# Substitutions in a nanobody designed against DNA polymerase III subunit beta

The target was DNA polymerase III subunit beta from Chromatiaceae.

Target sequence: MGAAMTPDSLTLDAARRFLDTVASLYPFRQAWLFGSRARGDARPDSDLDIALLLKGPRGAFIPAKLALDDLAYDVLLETGIHIQPLPLWQDDWDLPETFPNPALIAAIRREGVPL

Starting nanobody, numbered sequentially along the chain: EVQLVESGGGLVQPGGSLRLSCAASGRTSGLRRMAWFRQAPGQEREFVAGILVRVGVTLYADSVRGRFTNSRDNSKNTLYLQMNSLRAEDTAVYYCAARTLAKSGNLTNENAWEYWGQGTLVTVSS

A model of the two together, with the target as the first chain:
């Protein structure tokens, strides 16, 4: 359906809007597309999974996730694309055993498409 | 239409504290975002603190993080800015801003905001 590692222009526009909104409020070192859209097996209505490696010391996950979801909702209303953001900090990336789902970190390392 | 009225500004010595209030009135049920901005003479208006109203998460400019606390009270129509450890560079007119529109974009830009108060002056001086 979609080409592996090459999201369509509507998907890239939604990702850009989201990342521009986020950058000044939650500065990040890197963002990746992951999940079915990164693998190239997404359906047209699949969520757009975006991992964000946030700068600074490890913060509280739940407030960050709530804020990112709330910002993504504005993009959903503008574009029809539902973004599922995942906040990560350097320790999650370097020491995945401390993350609740270490296999998810491994998948992002293996299959993630830099944004 | 939303109206915003700031209060609580004044003269304070360095190291002191002030609490600003922003009372929102009018069609407030649709508020999605509120913020404090400030403007010193000869400077552009700069973002100080914000709140994502629906989820209650607060956001801060780096220059005030750890010193200022942004909150809404139980009435949900009043935004507060508790300012501690004030410095001379915090001297500015402080503005409350709000938006109802669900729109992406950089929330630290003043152009992202629909409604503005008239401002309250904070002077930090010996």
């Amino acid at each position: 359906m979609g080409a592996a590692m090459t999201p369509d222009s509507l998907t890239l526009d939604a990702a850009r809007r989201f990342l521009d909104t986020v950058a000044s409020l939650y500065p990040f070192r890197q963002a990746w597309l992951f999940g079915s859209r990164a693998r190239g097996d997404a359906r047209p209505d699949s969520d757009l999974d975006i991992a964000l490696l946030l700068k600074g010391p490890r913060g509280a996950f739940i407030p960050a996730k709530l804020a990112l979801d709330d910002l993504a909702y504005d993009v959903l209303l503008e574009t029809g694309i539902h973004i599922q953001p995942l906040p990560l900090w350097q320790d999650d990336w370097d020491l995945p055993e401390t993350f609740p789902n270490p296999a998810l970190i491994a998948a992002i390392r293996r299959e993630g498409v830099p944004l | 239409e939303v109206q915003l009225v700031e209060s609580g500004g004044g003269l304070v010595q360095p190291g002191g504290s002030l609490r600003l209030s922003c009372a929102a009135s009018g069609r407030t049920s649709g508020l999605r975002r509120m913020a404090w901005f400030r403007q010193a003479p000869g400077q552009e208006r700069e973002f100080v603190a914000g709140i994502l109203v629906r989820v209650g998460v607060t956001l801060y400019a780096d220059s005030v993080r750890g010193r200022f606390t942004n909150s809404r009270d139980n009435s949900k129509n009043t935004l507060y800015l508790q300012m501690n450890s004030l410095r001379a560079e915090d001297t500015a007119v402080y503005y409350c801003a709000a938006r109802t529109l669900a729109k992406s974009g950089n929330l630290t830009n003043e152009n992202a905001w629909e409604y503005w108060g008239q401002g309250t002056l904070v002077t930090v001086s010996s």

All structures and effects on binding were computed, and none was tested experimentally.

## 1. R32Y/R33Y/L52Y/V57K

The R32Y/R33Y/L52Y/V57K variant showed much poorer predicted binding than the starting design, which remained the reference. In the reference, CDR1 Arg32 formed a salt bridge with target Asp74, and Arg33 with target Asp70 and Asp74. CDR2 Leu52 and Val57 both lay against target Ala67. The variant could not be placed reliably, perhaps because tyrosines could not replace the charge pairing.

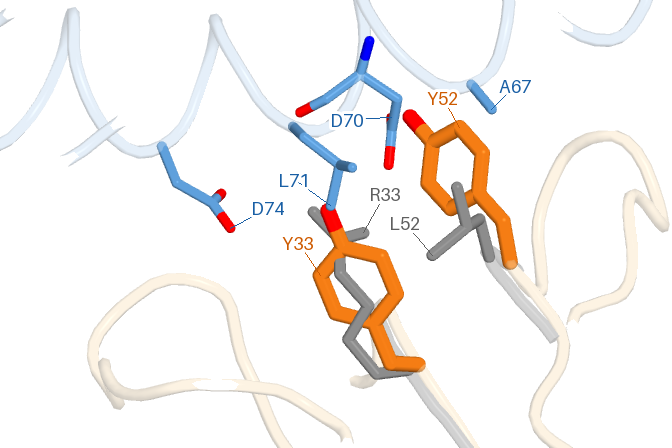
L52Y and R33Y overlaid on the reference pose, with old side chains gray, new ones orange and target Ala67, Asp70, Leu71 and Asp74 blue. Throughout, dashed lines are the polar contacts of just the one model drawn; only those that persist from model to model count as bonds in the text.

## 2. L52I/L59M/K103S

In the model, L52I/L59M/K103S looked like a much worse binder than the reference and was discarded. In CDR2, Ile52 lost leucine's contact with target Leu71, and Met59 retained target Leu25 but not Tyr26. Binder position 103 stayed peripheral. Neighboring contacts rearranged, and CDR3 Asn106 lost its hydrogen bond to target Ser24. Side-chain shape may therefore have mattered even where hydrophobicity was conserved.

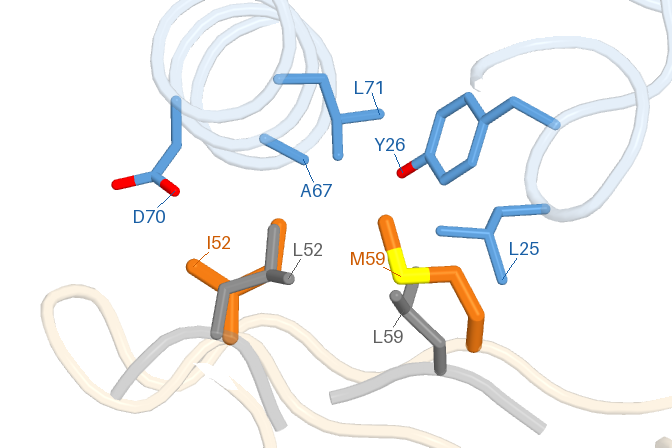
L52I and L59M with target Leu25, Tyr26, Ala67 and Leu71.

## 3. R33S/R54N/L59F/G105I

R33S/R54N/L59F/G105I was evaluated for its effect on binding, and the prediction was strongly unfavorable. No dependable binding geometry emerged, and the reference stood. The substitutions removed the Arg33 charge that had paired with the target aspartates and added bulk at CDR3 Gly105, whose backbone had hydrogen-bonded to target Thr21. Either change could have contributed.

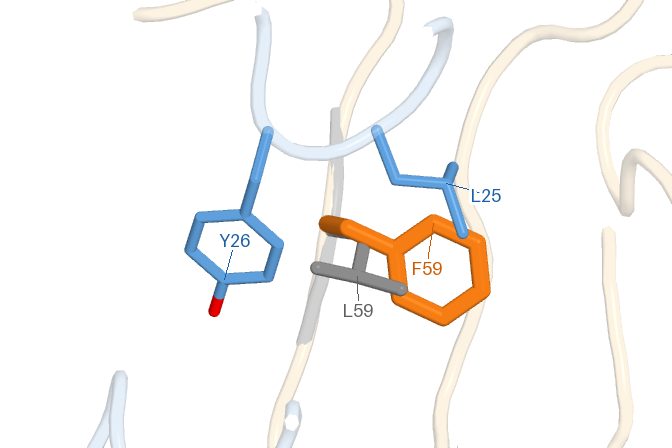
L59F overlaid on the reference pose beside target Leu25 and Tyr26.

## 4. S104T/T108R/A112Y

In our computational screen, S104T/T108R/A112Y was predicted to strengthen binding, and it became the reference. In CDR3, Thr104 kept serine's hydrogen bonds to target Glu78 and extended its packing from target Arg17 to Asp74, Val75 and Glu78. Where Thr108 had only grazed the target, Arg108 rested against target Ser24 and hydrogen-bonded to its backbone. Binder Tyr112 brushed target Asp74.

The backbone of binder Leu107 also gained a hydrogen bond to Ser24, while binder Asn106 lost its own. The gains apparently outweighed this and other losses, although no single substitution could be credited.

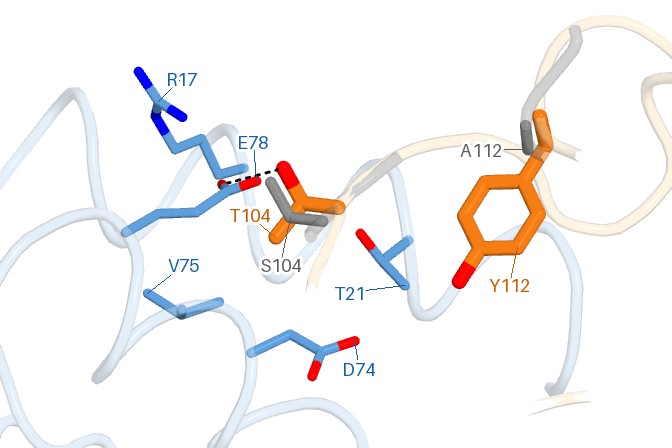
S104T and A112Y with target Arg17, Asp74, Val75 and Glu78.

## 5. T104V/G105S/R108Q

Per the model, T104V/G105S/R108Q probably impaired recognition severely, and it was not kept. Valine lacked the hydroxyl that Thr104 had offered target Glu78, serine added a side chain near target Thr21, and glutamine replaced the arginine that had reached target Ser24. The variant's placement was too uncertain to distinguish these possible causes.

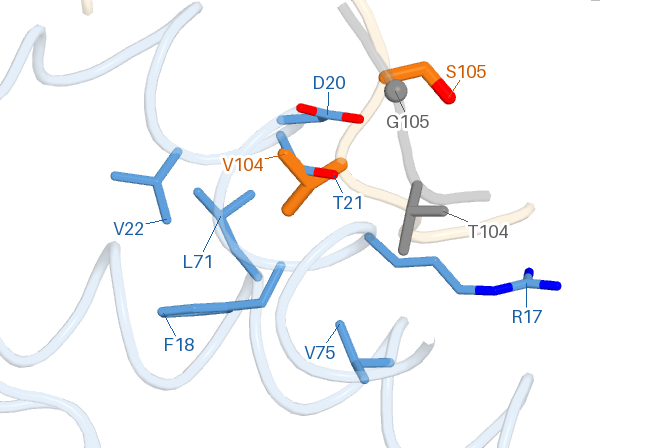
T104V and G105S overlaid on the reference pose near target Arg17, Thr21, Leu71 and Val75.

## 6. V57T

The V57T variant showed better predicted binding and became the reference. CDR2 Thr57 preserved valine's contact with target Ala67 and also reached target Leu25. The two side chains are similar in size and branching, so threonine plausibly retained the existing fit while linking two helical segments of the target. No new hydrogen bond was seen.

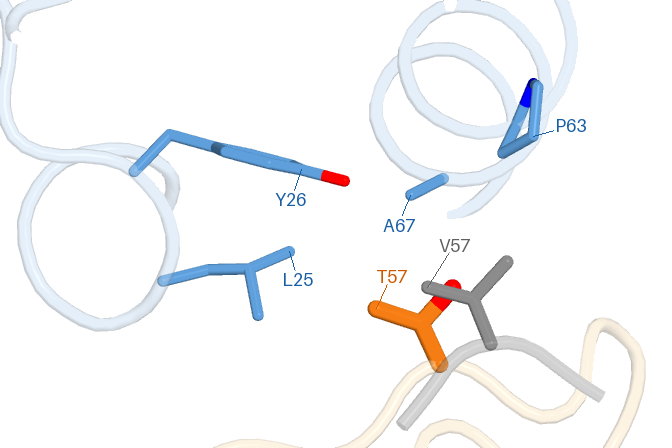
V57T with target Leu25, Tyr26, Pro63 and Ala67.

## 7. R32H/R33E/L107I

The modeled R32H/R33E/L107I variant looked like a far worse binder than the reference and was set aside. It yielded no reliable complex. Both CDR1 arginines that had paired with target Asp74 were gone, and binder Glu33 would probably have been repelled by target Asp70 and Asp74. The contribution of L107I, at a position then only lightly engaged, was unresolved.

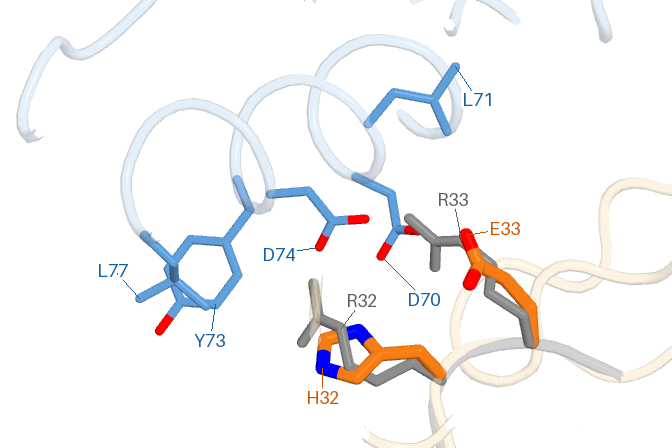
R32H and R33E overlaid on the reference pose near target Asp70, Tyr73 and Asp74.

## 8. L101E/T104S/N111G/W113Y

L101E/T104S/N111G/W113Y was evaluated for binding, and the computed call was favorable, making it the reference. The restored Ser104 gave up threonine's extra packing but kept the contact with target Arg17 and the hydrogen bonds to target Glu78. Binder Leu107 settled against target Thr21. Binder positions 101, 111 and 113 made no persistent target contact before or after, so the contacts did not fully explain the gain.

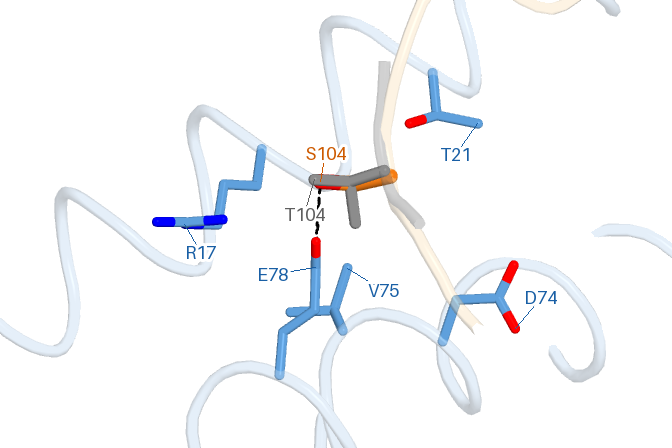
T104S with target Arg17, Thr21, Val75 and Glu78.

## 9. R33V/R54Y/A102E/G105F

In the screen, R33V/R54Y/A102E/G105F was predicted to weaken binding greatly and was dropped. Its orientation on the target was undetermined. Besides removing the Arg33 charge, it introduced a carboxylate where binder Ala102 had lain against target Asp74 and Leu77, and a ring where binder Gly105 had approached target Thr21. Both repulsion and crowding were plausible.

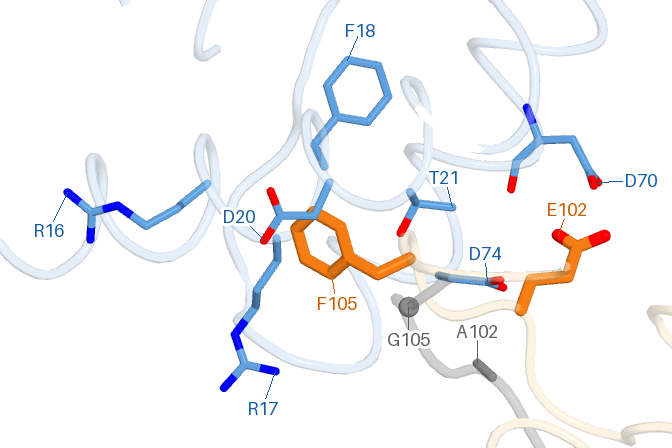
G105F and A102E overlaid on the reference pose near target Arg17, Thr21, Asp70 and Asp74.

## 10. T100Q/Y112A/Y113W/E114Q

Per the model, T100Q/Y112A/Y113W/E114Q probably impaired recognition, and the reference was retained. Of the replaced residues, only Tyr112 had made even a glancing contact, with target Asp74, and alanine lost it. Binder Leu107 also lost its packing against target Thr21, although binder Arg33 gained a hydrogen bond to the target Asp70 backbone. An indirect effect on CDR3 conformation was possible.

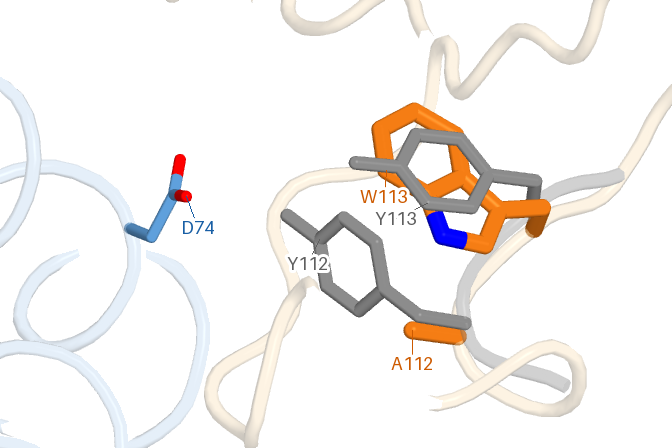
Y112A and Y113W with target Asp74.

## 11. Y112R

The Y112R variant showed essentially unchanged predicted binding, and Tyr112 was kept. Binder Arg112 lost tyrosine's faint contact with target Asp74 and formed no salt bridge in its place. That contact evidently mattered little, and adding a positive charge near the acidic patch was not sufficient for a gain.

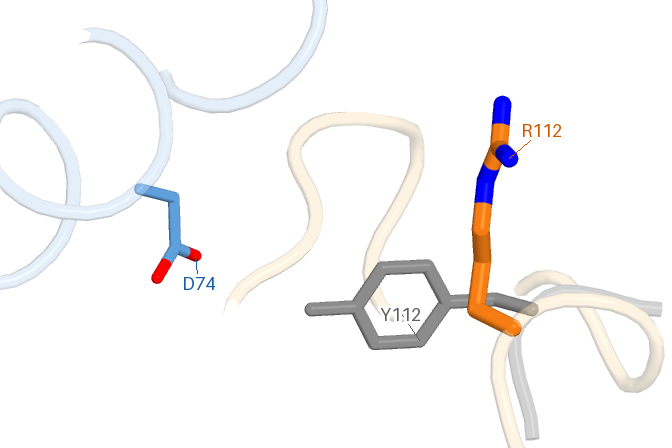
Y112R with target Asp74.

## 12. A102M/G105A/L107E

As modeled, A102M/G105A/L107E looked like a much worse binder than the reference and was rejected. The structure of the complex was uncertain. Two small residues close to the target, Ala102 and Gly105, had been enlarged, and a charge had replaced the leucine lying against target Thr21. Together these changes may have prevented the close approach of CDR3.

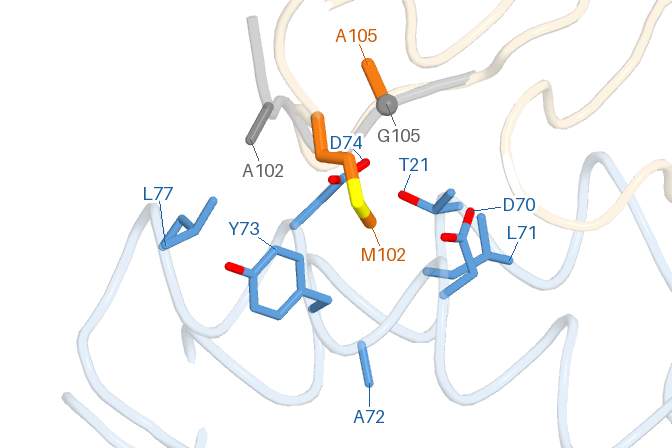
A102M and G105A overlaid on the reference pose near target Thr21, Asp74 and Leu77.

## 13. L52F

L52F was assessed for binding, and the prediction was strongly unfavorable, so Leu52 stayed. Leucine had nestled against target Ala67 and Leu71, whereas phenylalanine met target Phe61 and Lys65. Binder Thr57, Ser104 and Leu107 lost their packing against target Leu25, Arg17 and Thr21, respectively. These widespread changes suggested that the ring did not fit the leucine site and displaced the nanobody.

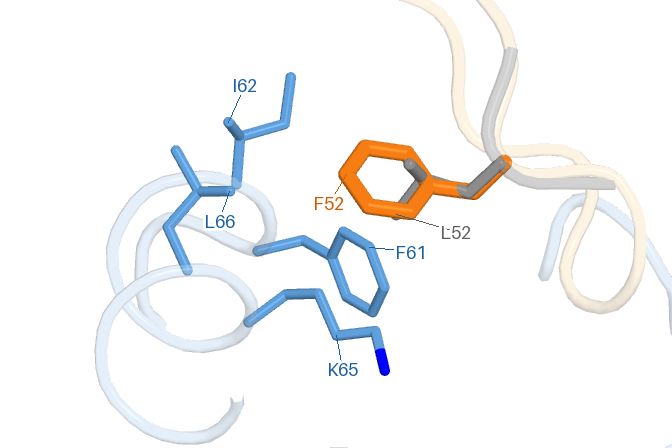
L52F with target Phe61, Ile62, Lys65 and Leu66, the reference binder being overlaid on the variant's pose.

## 14. R99K/T100Q/R108T/Y112A

In our screen, R99K/T100Q/R108T/Y112A was predicted to weaken binding sharply and was not adopted. Binder Thr108 lost arginine's hydrogen bond to target Ser24 and merely skimmed that residue, while binder Leu107 no longer lay against target Thr21. Binder Lys99 gained a salt bridge with target Asp74, and Arg32 a hydrogen bond to the target Asp70 backbone. These additions at the acidic patch apparently could not offset the losses along the other helix.

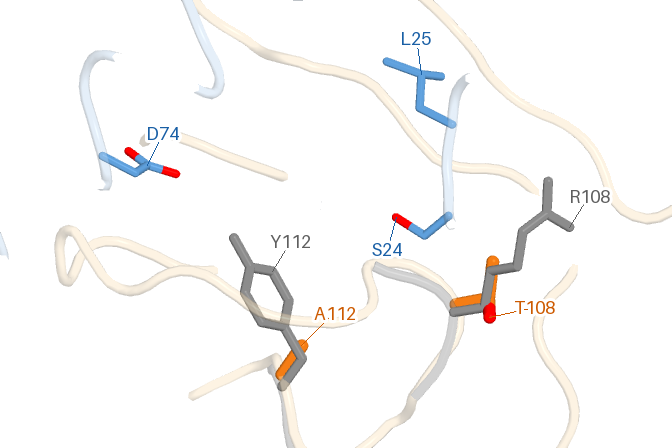
R108T and Y112A with target Ser24, Leu25 and Asp74.

## 15. L107R

Per the model, L107R probably impaired recognition greatly, and leucine was retained. Leu107 had combined packing against target Thr21 with a backbone hydrogen bond to target Ser24. Arginine hydrogen-bonded to both residues but lost the packing, although binder Ser104 now contacted Thr21. The new polar bonds may not have repaid the cost of stripping water from a charged group.

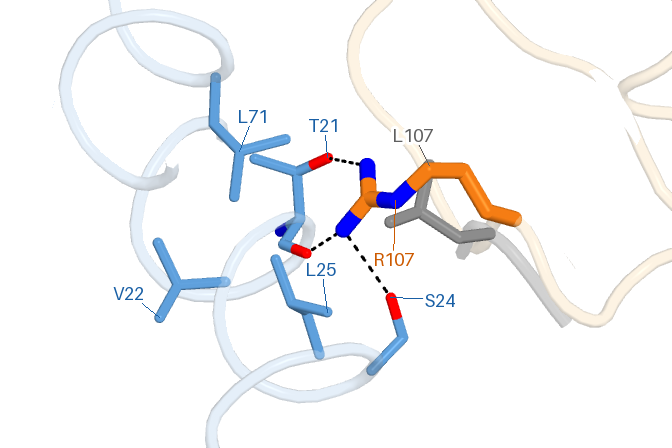
L107R with target Thr21, Ser24, Leu25 and Leu71.

## 16. T57P

The T57P variant showed poorer predicted binding and was not carried forward. Like the original valine, binder Pro57 contacted target Ala67 but not Leu25. This supported the inference that threonine's advantage lay in reaching both, although proline's backbone constraint may also have contributed.

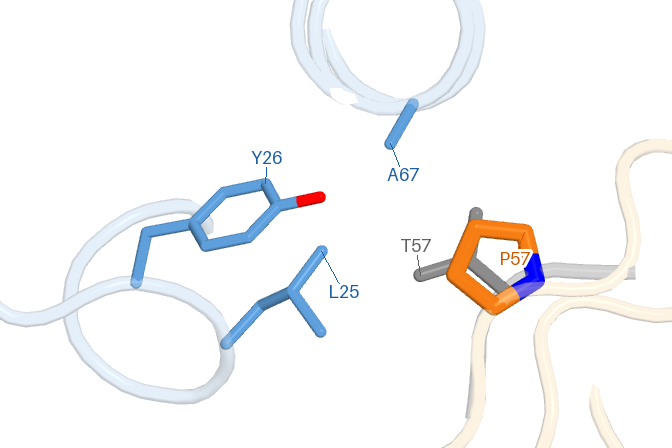
T57P with target Leu25, Tyr26 and Ala67.

## 17. S104Q/G105P/R108G

In the model, S104Q/G105P/R108G looked like a far worse binder than the reference and was discarded. Binder Gln104 gained hydrogen bonds to target Arg17 but lost the side-chain bond to target Glu78. Binder Pro105 kept the backbone bond to target Thr21 and added packing against target Thr21, Leu71 and Asp74. However, binder Gly108 disengaged, Leu107 lost its hold on target Thr21 and Ser24, and Ala102 left target Asp74. The new contacts seemingly came at the expense of the rest of CDR3.

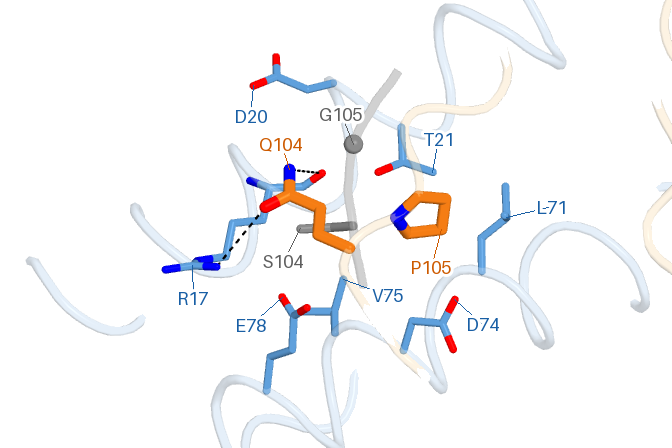
S104Q and G105P with target Arg17, Thr21, Leu71, Asp74 and Glu78.

## 18. R33W

R33W was evaluated for binding, and the computed call was strongly unfavorable, leaving the reference unchanged. Tryptophan exchanged the salt bridges to target Asp70 and Asp74 for marginal contact with target Leu71 and Asp74. Binder Arg32 also lost its packing against target Tyr73. This single substitution suggested that charge pairing at position 33 was important, consistent with the variants carrying tyrosine, serine, glutamate or valine there.

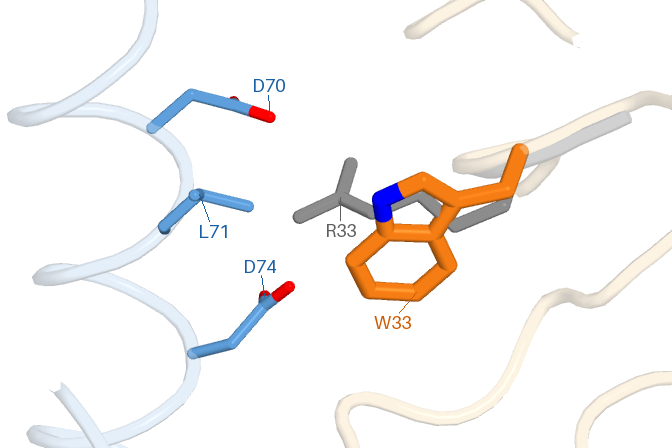
R33W with target Asp70, Leu71 and Asp74.

## Final design and interface preferences

The best design was variant 8, which carried V57T/L101E/T108R/N111G/A112Y/W113Y relative to the starting nanobody and was predicted to bind far better, with a confidently modeled interface.

Final sequence: EVQLVESGGGLVQPGGSLRLSCAASGRTSGLRRMAWFRQAPGQEREFVAGILVRVGTTLYADSVRGRFTNSRDNSKNTLYLQMNSLRAEDTAVYYCAARTEAKSGNLRNEGYYEYWGQGTLVTVSS

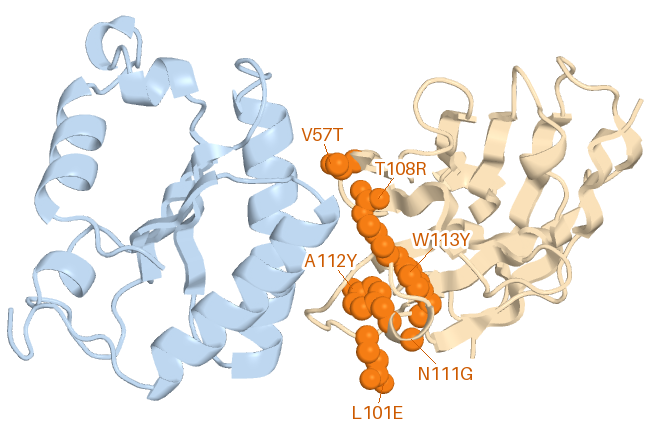
The final complex, with the target pale blue, the binder pale orange and side chains differing from the start shown as orange spheres.

The predictions favored positive charge in CDR1, with Arg33 pairing with target Asp70 and Asp74, and Arg32 engaging target Tyr73 and Asp74. In CDR2, they favored moderately sized side chains: Leu52 against target Ala67 and Leu71, and Thr57 spanning target Leu25 and Ala67. Binder Val55 and Leu59 supplied further nonpolar packing.

In CDR3, the favored arrangement had a small Ala102 against target Asp74 and Leu77, a serine or threonine hydroxyl at 104 for target Glu78, and Gly105 beside target Thr21. Hydrophobic Leu107 covered Thr21, and the long Arg108 side chain reached target Ser24. Single substitutions supported the preferences at binder positions 33, 52, 57 and 107, whereas the rest depended on combined changes or contacts alone.

The predictions disfavored aromatic residues at binder positions 33 and 52, proline at 57 and charge at 107. Every variant that replaced Gly105 or Arg108 also fared much worse, though always with other substitutions present. Additional hydrogen bonds or salt bridges brought no predicted benefit when CDR3 lost its fit against target Thr21 and Ser24.